Side-chain changes in a minibinder against a DUF6894 protein

The target was the DUF6894 domain-containing protein of Methylobacterium oxalidis.

Target sequence: MPRYFIDAIIGTHVYHDAEGSILRDDLSALDLAVSTLHDLARMRTAEGRNVPISATVRSERDTCVCTVRMDLAIEWSAAVAPPHDQPERIRLPAIH

Starting binder sequence: MKEYEFKSEEELELFKSIIKKSKELVKEFKKKGLYPTVKLEVKFKDGSIKYYPTVDGNGIILDN

This is the structural model for those sequences.
């Protein structure tokens, strides 16, 4: 199983993955990269709205398998404009 | 209703995993009085891009 490396950026913080993880395939590595970004975002305070949040998936063979970018916009509840009426905003995806 | 096509069960499960994580992140921020909007985009080595639905305090927004 290949070794993958998940490098991440959130705001001014840069995380370099030197150890890596043994994962089954590229999709497994992408899932780990997504989880990593969510964990990093979760640890943030409210400061730095619209900061860069991204991760690069590398493997032993490829210096870039894919790049994940998270667009995270955070507002205080009291400062948020009233929710817009969008009747199609709430739908779950389906397999077709 | 927007349609999403998946090439495999693994891609479907990844999609579900991503949405679930984004919903949990939104829920945790809302407990702190914060109103987040979260969207993920993946760019692959071949230049192709996959967009995942936006998640905010009202739910999942399915757009381009």

All structures and effects on binding described here were computed, not measured.

1. The first candidate introduced L14V, S22Y, L25K and I61F into the starting binder, which served as the template, the best design so far. The result was a large predicted loss, and the complex could not be modelled reliably. In the template's helix, L14 had rested against target L30 and D31, S22 had hydrogen-bonded to target H38, and L25 had lain against target H38, A41 and R42; I61 was in a loop without lasting contact. Tyrosine may have crowded H38, and lysine may have been unwelcome beside R42, but no single change could be blamed.

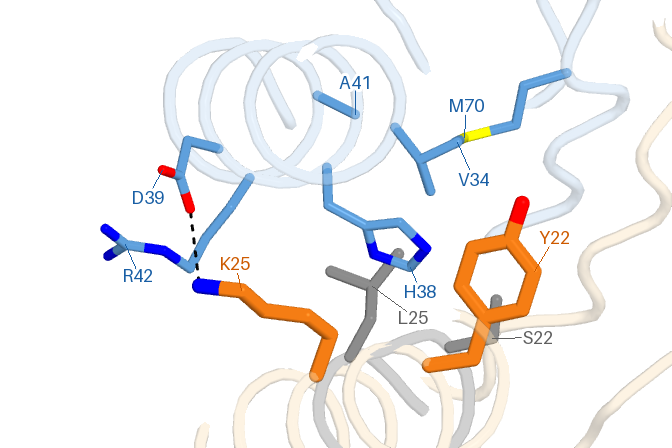
Binder changes L25K and S22Y near target H38, A41 and R42, with old side chains in gray, new ones in orange and target residues in blue. Dashes in these pictures mark polar contacts in a single prediction; the text follows the consensus of the predictions, so the two can differ.

2. With E11V and F29D, the binder was predicted to bind much more weakly. Position 11 only grazed target L27 before and after. F29, further along the helix, had nestled against target A41 and I74, whereas aspartate hardly reached I74. Putting a short, charged side chain on this nonpolar patch was the likelier cause, although the binder's E41 also lost its salt bridge to target R69.

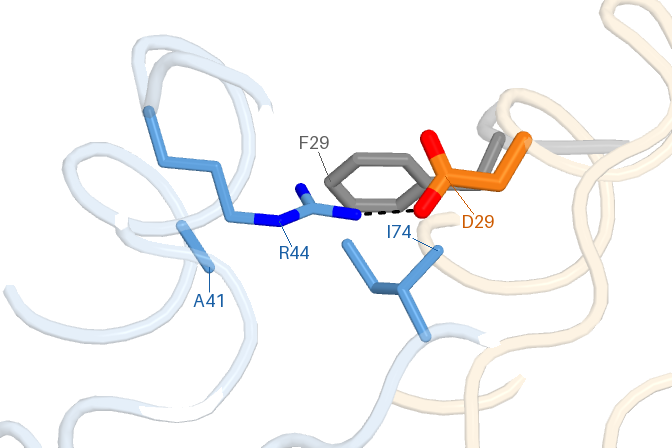
Binder change F29D with target A41, R44 and I74.

3. Combining E10D, F15S, K39L and L62G gave a predicted loss. In the helix, D10 leaned on target L27 but brought its negative charge close to target D25. Position 39, in the binder's first strand, kept its backbone hydrogen bond to target D71, and positions 15 and 62 had no persistent target contact in either form. Charge repulsion may have contributed, as may the removal of hydrophobic side chains that could have supported the binder's fold.

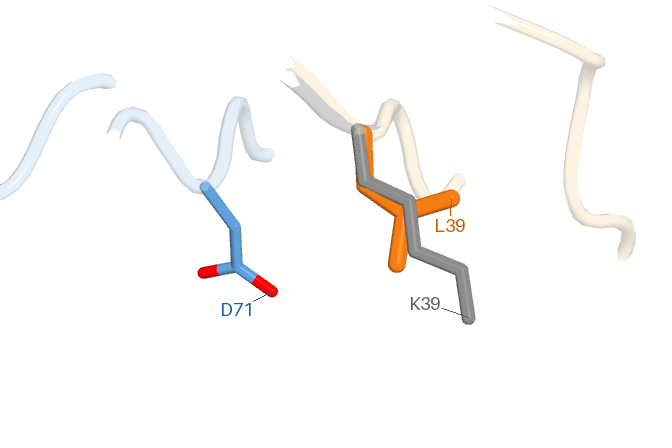
Binder change K39L with target D71.

4. The changes L34M, K43T, I61V and L62I left predicted binding essentially unchanged, and the template was retained. At the start of the first strand, methionine preserved the contacts of L34 with target I74 and W76, though not with A46. T43 kept the backbone hydrogen bond to target T67, and loop positions 61 and 62 still did not engage the target.

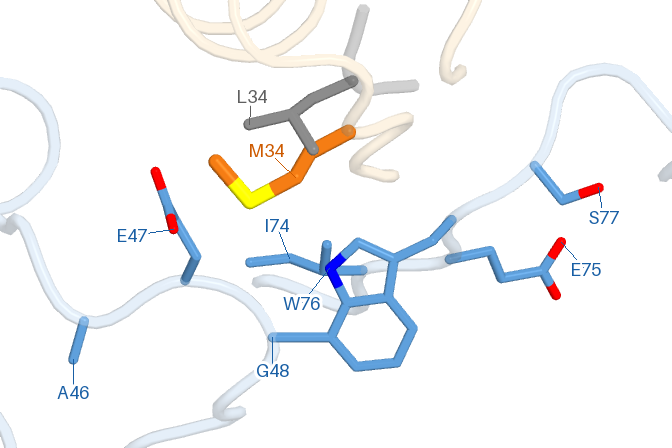
Binder change L34M with target A46, I74 and W76.

5. L34M paired with Y35D likewise made no appreciable predicted difference and was not adopted. M34 again lay against target I74 and W76. Aspartate gave up the contact of Y35 with target V80 and rested against E75 instead, while the backbone hydrogen bond to E75 survived. The aromatic ring thus appeared dispensable.

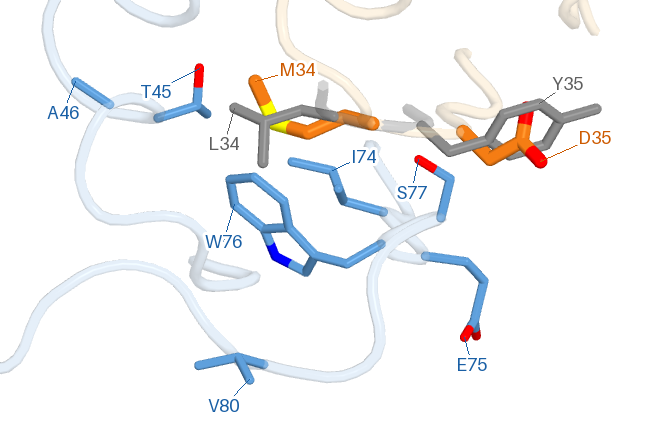
Binder changes L34M and Y35D with target I74, E75, W76 and V80.

6. A predicted loss followed from F15A, S22G, F29W and L62A. Glycine forfeited the hydrogen bonds of S22 to target H38, and as a poor helix former it may also have loosened the helix. W29 still met target I74 but exchanged A41 for A46, while position 15 stayed out of contact. New interactions of the binder's A62 and N-terminal residues with target E88, I90 and R91 evidently did not compensate.

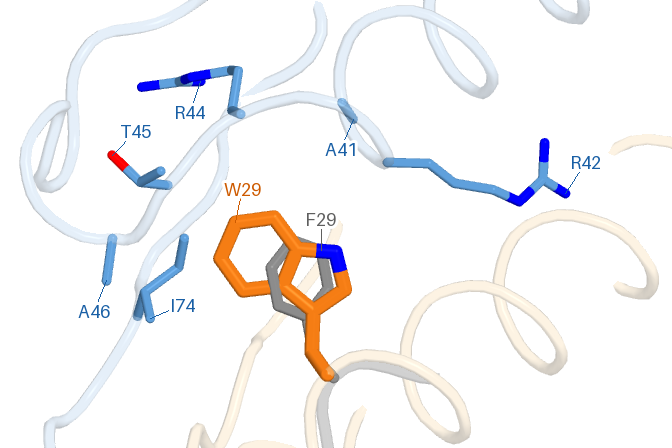
Binder change F29W with target A41, A46 and I74.

7. The candidate bearing F29L and K45P was predicted to bind about as well as the template, which stayed in place. L29 settled against target T45 rather than A41 and I74. Proline, in the loop after the first strand, lay against target V65 but lost both the backbone hydrogen bond to it and the salt bridge to target D62. Some packing by the binder's L34, V42 and F44 also disappeared. A smaller hydrophobic residue therefore seemed acceptable at 29, and the interactions of K45 seemed inessential.

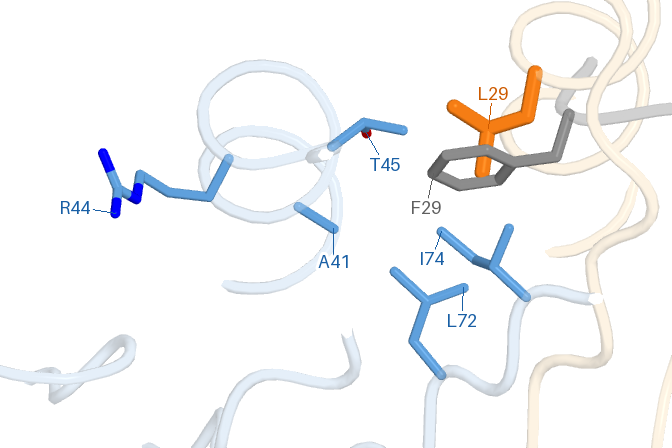
Binder change F29L with target A41, T45 and I74.

8. M1I, E11D, E41T and I60V together were neutral in the prediction and were set aside. T41 could not form the salt bridge of E41 with target R69, yet it maintained the backbone hydrogen bond to that residue. Positions 1 and 60 lost only marginal contacts, and D11 still skimmed target L27. At position 41, strand pairing apparently mattered more than the charge pair.

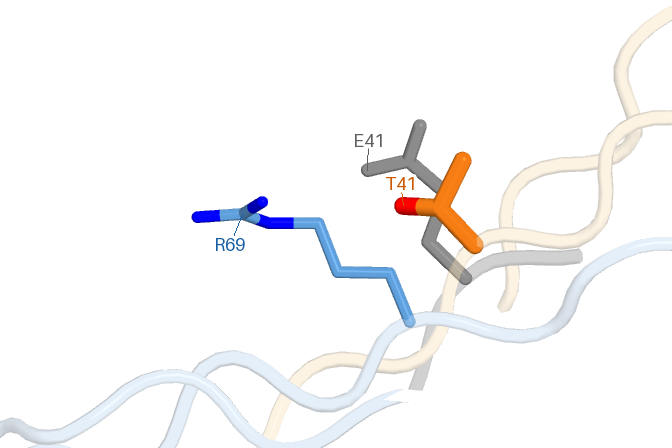
Binder change E41T with target R69.

9. L12H and L40G produced a large predicted loss. L40 had extended from the strand to meet target H38 and M70, whereas glycine scarcely brushed R69 and M70. In the helix, H12 lost the contact of leucine with target I95. Hydrogen bonds from the binder's S17 to target D31, and from S22 to the backbone at the H38 contact, were reduced or lost as well. Glycine probably left a cavity and made the strand more flexible, though L12H may have shared responsibility.

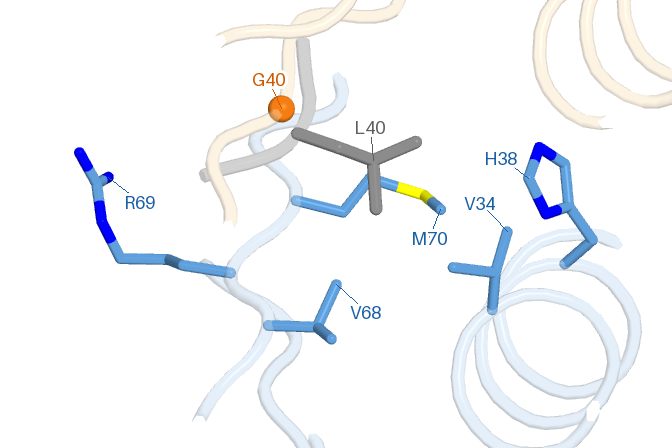
Binder change L40G with target H38, R69 and M70.

10. Neither gain nor loss was predicted for L34K with K43E, so the template stood. K34 still lay along target I74 and W76, presumably through the hydrocarbon part of its side chain. E43 retained the backbone hydrogen bond to target T67 and formed a salt bridge with target R69, while the binder's E41 lost its own. One charge pair had in effect replaced another.

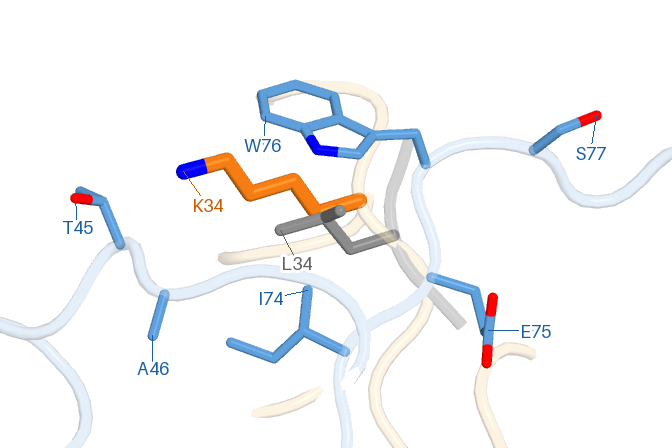
Binder change L34K with target A46, I74 and W76.

11. The binder carrying F15A and D56E was predicted to bind more weakly. Neither residue at 15 engaged the target consistently, and E56, in the third strand, merely approached target R91, so the contacts did not explain the result. All candidates that shortened F15 had fared poorly, hinting at a role within the binder's fold, but that change was never tested alone.

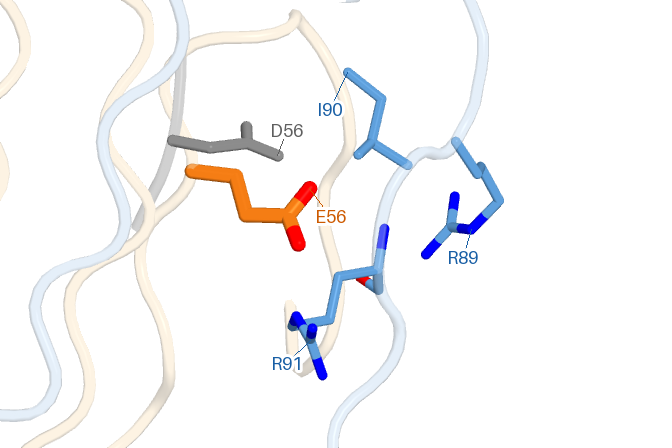
Binder change D56E with target R89, I90 and R91.

12. K43T and I60K had no notable effect on predicted binding and were not carried forward. The backbone at 43 again remained bonded to target T67, and loop position 60 gave up only glancing contacts with target R89, I90 and L92. Elsewhere, the binder's F29 gained contact with target L72 while F44 moved off target L30.

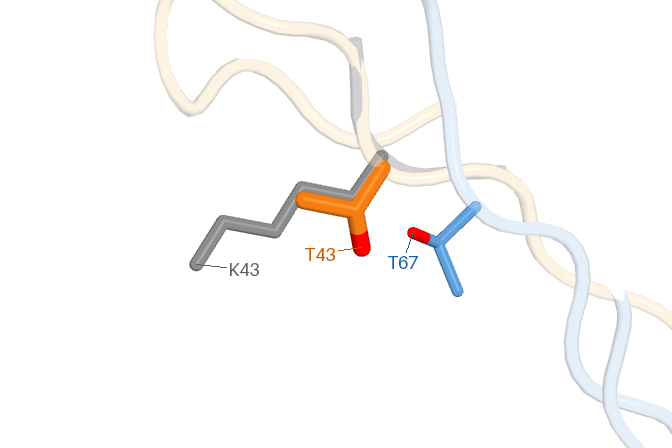
Binder change K43T with target T67.

13. Y35D, P36A, T54I and G57S yielded a predicted gain, and this candidate became the template. D35 kept the backbone hydrogen bond to target E75 and, despite lying near that like charge, added a hydrogen bond to target S77. A36, like proline, only skirted target L72, A73 and I74, and positions 54 and 57 made no lasting contact. The binder's F29 gained target L72, whereas S17 lost its bond to target D31. Because Y35D had been neutral alongside L34M, the other changes may have mattered, perhaps by letting the strand adopt a more regular shape without proline or by steadying the fold.

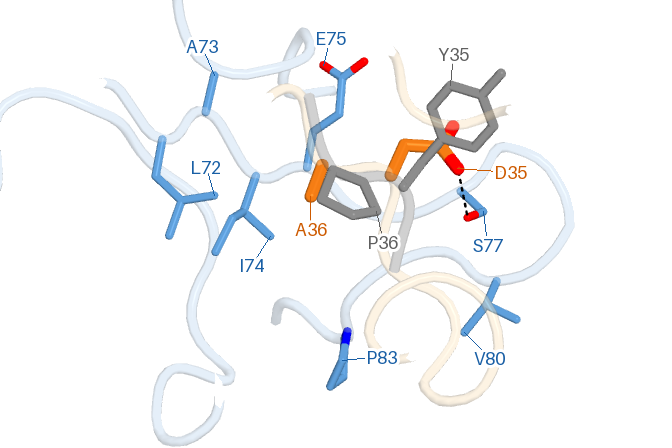
Binder changes Y35D and P36A with target L72, A73, I74, E75 and S77.

14. On the new template, K21L, L25Q, D35V and K39L led to a large predicted loss, with no dependable placement of the binder. K21 had formed a salt bridge with target D31 and lain against S35 and H38, and leucine could not reproduce that charge pair. Glutamine made the contact of L25 with the target's helix more polar, valine lacked the side-chain oxygen atoms of D35 for bonding to target S77, and K39 had paired with target D71 through its backbone. Both candidates that altered L25 had lost a reliable binding arrangement, though each carried other changes.

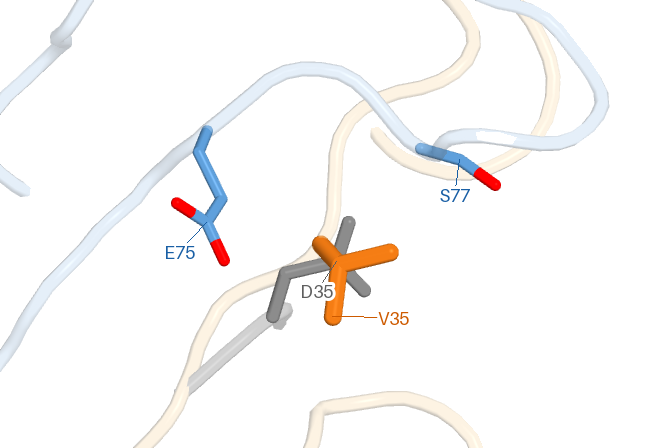
Binder change D35V with target E75 and S77.

15. Weaker binding was predicted for S17D, E24P, K39A and E41K. D17 placed a negative charge near target D31. P24 remained only loosely near target R42, but proline within a helix tends to distort it. A39 and K41 preserved their backbone bonds to target D71 and R69, although K41 lost the salt bridge to R69. Since losing that bridge had been tolerated with E41T, the introduced like charges or the proline were more plausible causes.

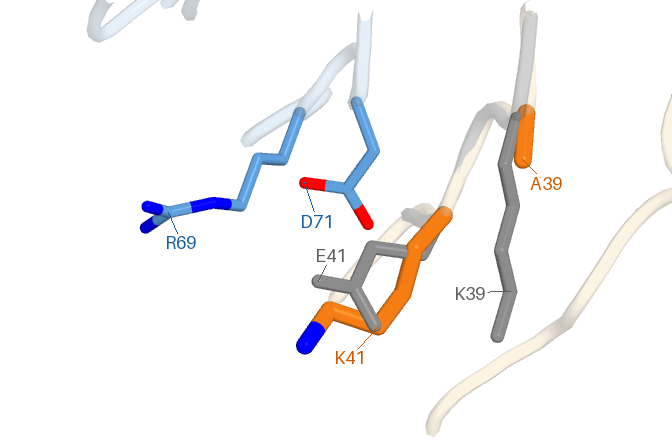
Binder changes E41K and K39A with target R69 and D71.

16. F29N with V38I resulted in a predicted loss. F29 had covered target L72 and I74, whereas asparagine made only faint contact with I74. In the strand, I38 kept target M70 and additionally reached L72, but the binder's L25 and F44 lost target A41 and L30, respectively. As with aspartate, a small polar residue at 29 seemed a poor match for the nonpolar surface.

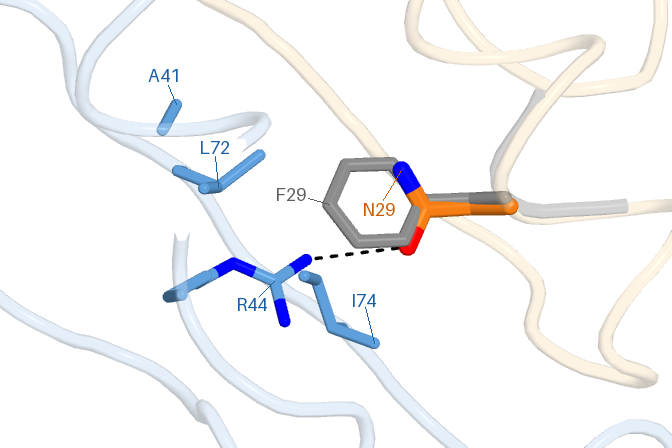
Binder change F29N with target A41, L72 and I74.

17. With K43E and Y51W, the binder was predicted to bind more tightly, and the candidate replaced the template. E43 maintained the backbone bond to target T67, and W51, in the second strand, came just within reach of target L30, which tyrosine had not steadily contacted. The binder's E10, V38 and F44 gained contacts with target L27, L72 and D26, respectively, while F29 and V42 lost some packing and K45 lost its salt bridge. K43E had been neutral alongside L34K, so the larger ring may have helped to reseat neighbouring residues, but neither change was isolated.

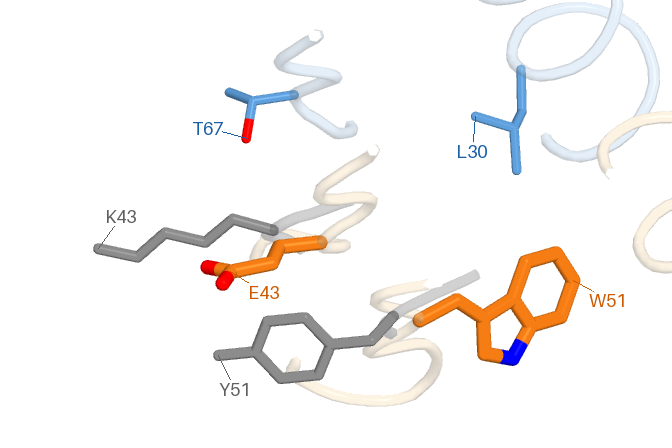
Binder changes K43E and Y51W with target L30 and T67.

18. G33D and I49T brought a large predicted loss and were discarded. D33, in the loop between helix and first strand, retained the hydrogen bonds of glycine to target S77 and added contact with W76. T49, in the second strand, lost only a slight contact with target L27, although the binder's E10 and L14 also left L27, and V38 left target L72. With other contacts gained, the interface did not readily account for so large an effect. The turn may have needed a backbone shape that favors glycine, or I49 may have supported the fold.

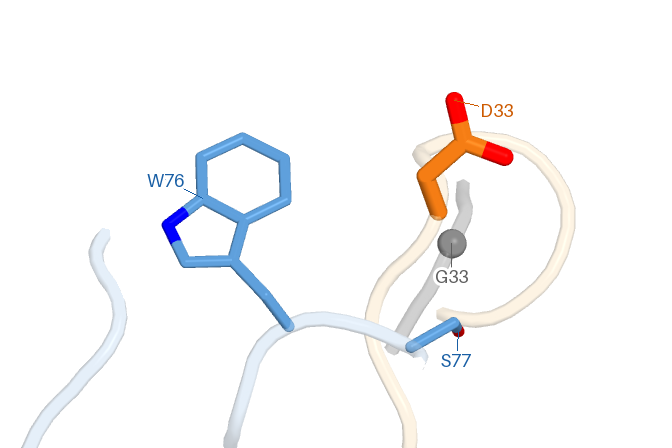
Binder change G33D with target W76 and S77.

The best design overall was candidate 17, which carried Y35D, P36A, K43E, Y51W, T54I and G57S. It represented a large predicted gain over the starting binder, and its interface was modelled with confidence.

Final binder sequence: MKEYEFKSEEELELFKSIIKKSKELVKEFKKKGLDATVKLEVEFKDGSIKWYPIVDSNGIILDN

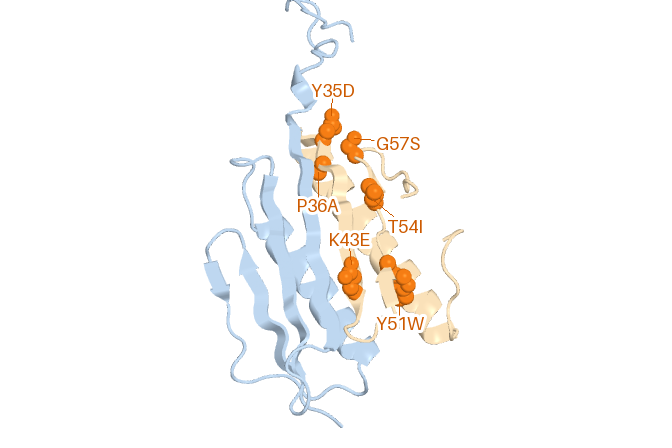
The final complex, with the target in pale blue, the binder in pale orange and side chains that differ from the start as orange spheres.

The predictions favored a binder that laid a strand along target V65 to S77 and a helix against the target's helix from L27 to R42. The strand paired through its backbone at binder positions 35, 37, 39, 41 and 43, and side chains at 35, 41 and 43 could vary, as could the long side chain at 34. Hydrophobic residues at binder positions 38, 40, 42 and 44 covered target L72, M70, L30 and C66, with bulk at 40 appearing especially valuable. On the binder's helix, the favored arrangement had aliphatic residues at 14, 18 and 25, lysine at 21 for target D31, serine at 22 for target H38, glutamate at 28 for target R42, and phenylalanine or leucine at 29. Gains accompanied aspartate at 35 with alanine at 36, and glutamate at 43 with tryptophan at 51, always as parts of combinations.

With the same caveat, the predictions disfavored polar residues at binder positions 25 and 29, glycine at 22 or 40, proline within the helix, and aspartate at 17 beside target D31. They also favored keeping the binder's F15, G33 and I49, which may have helped to hold the helix and strand in position.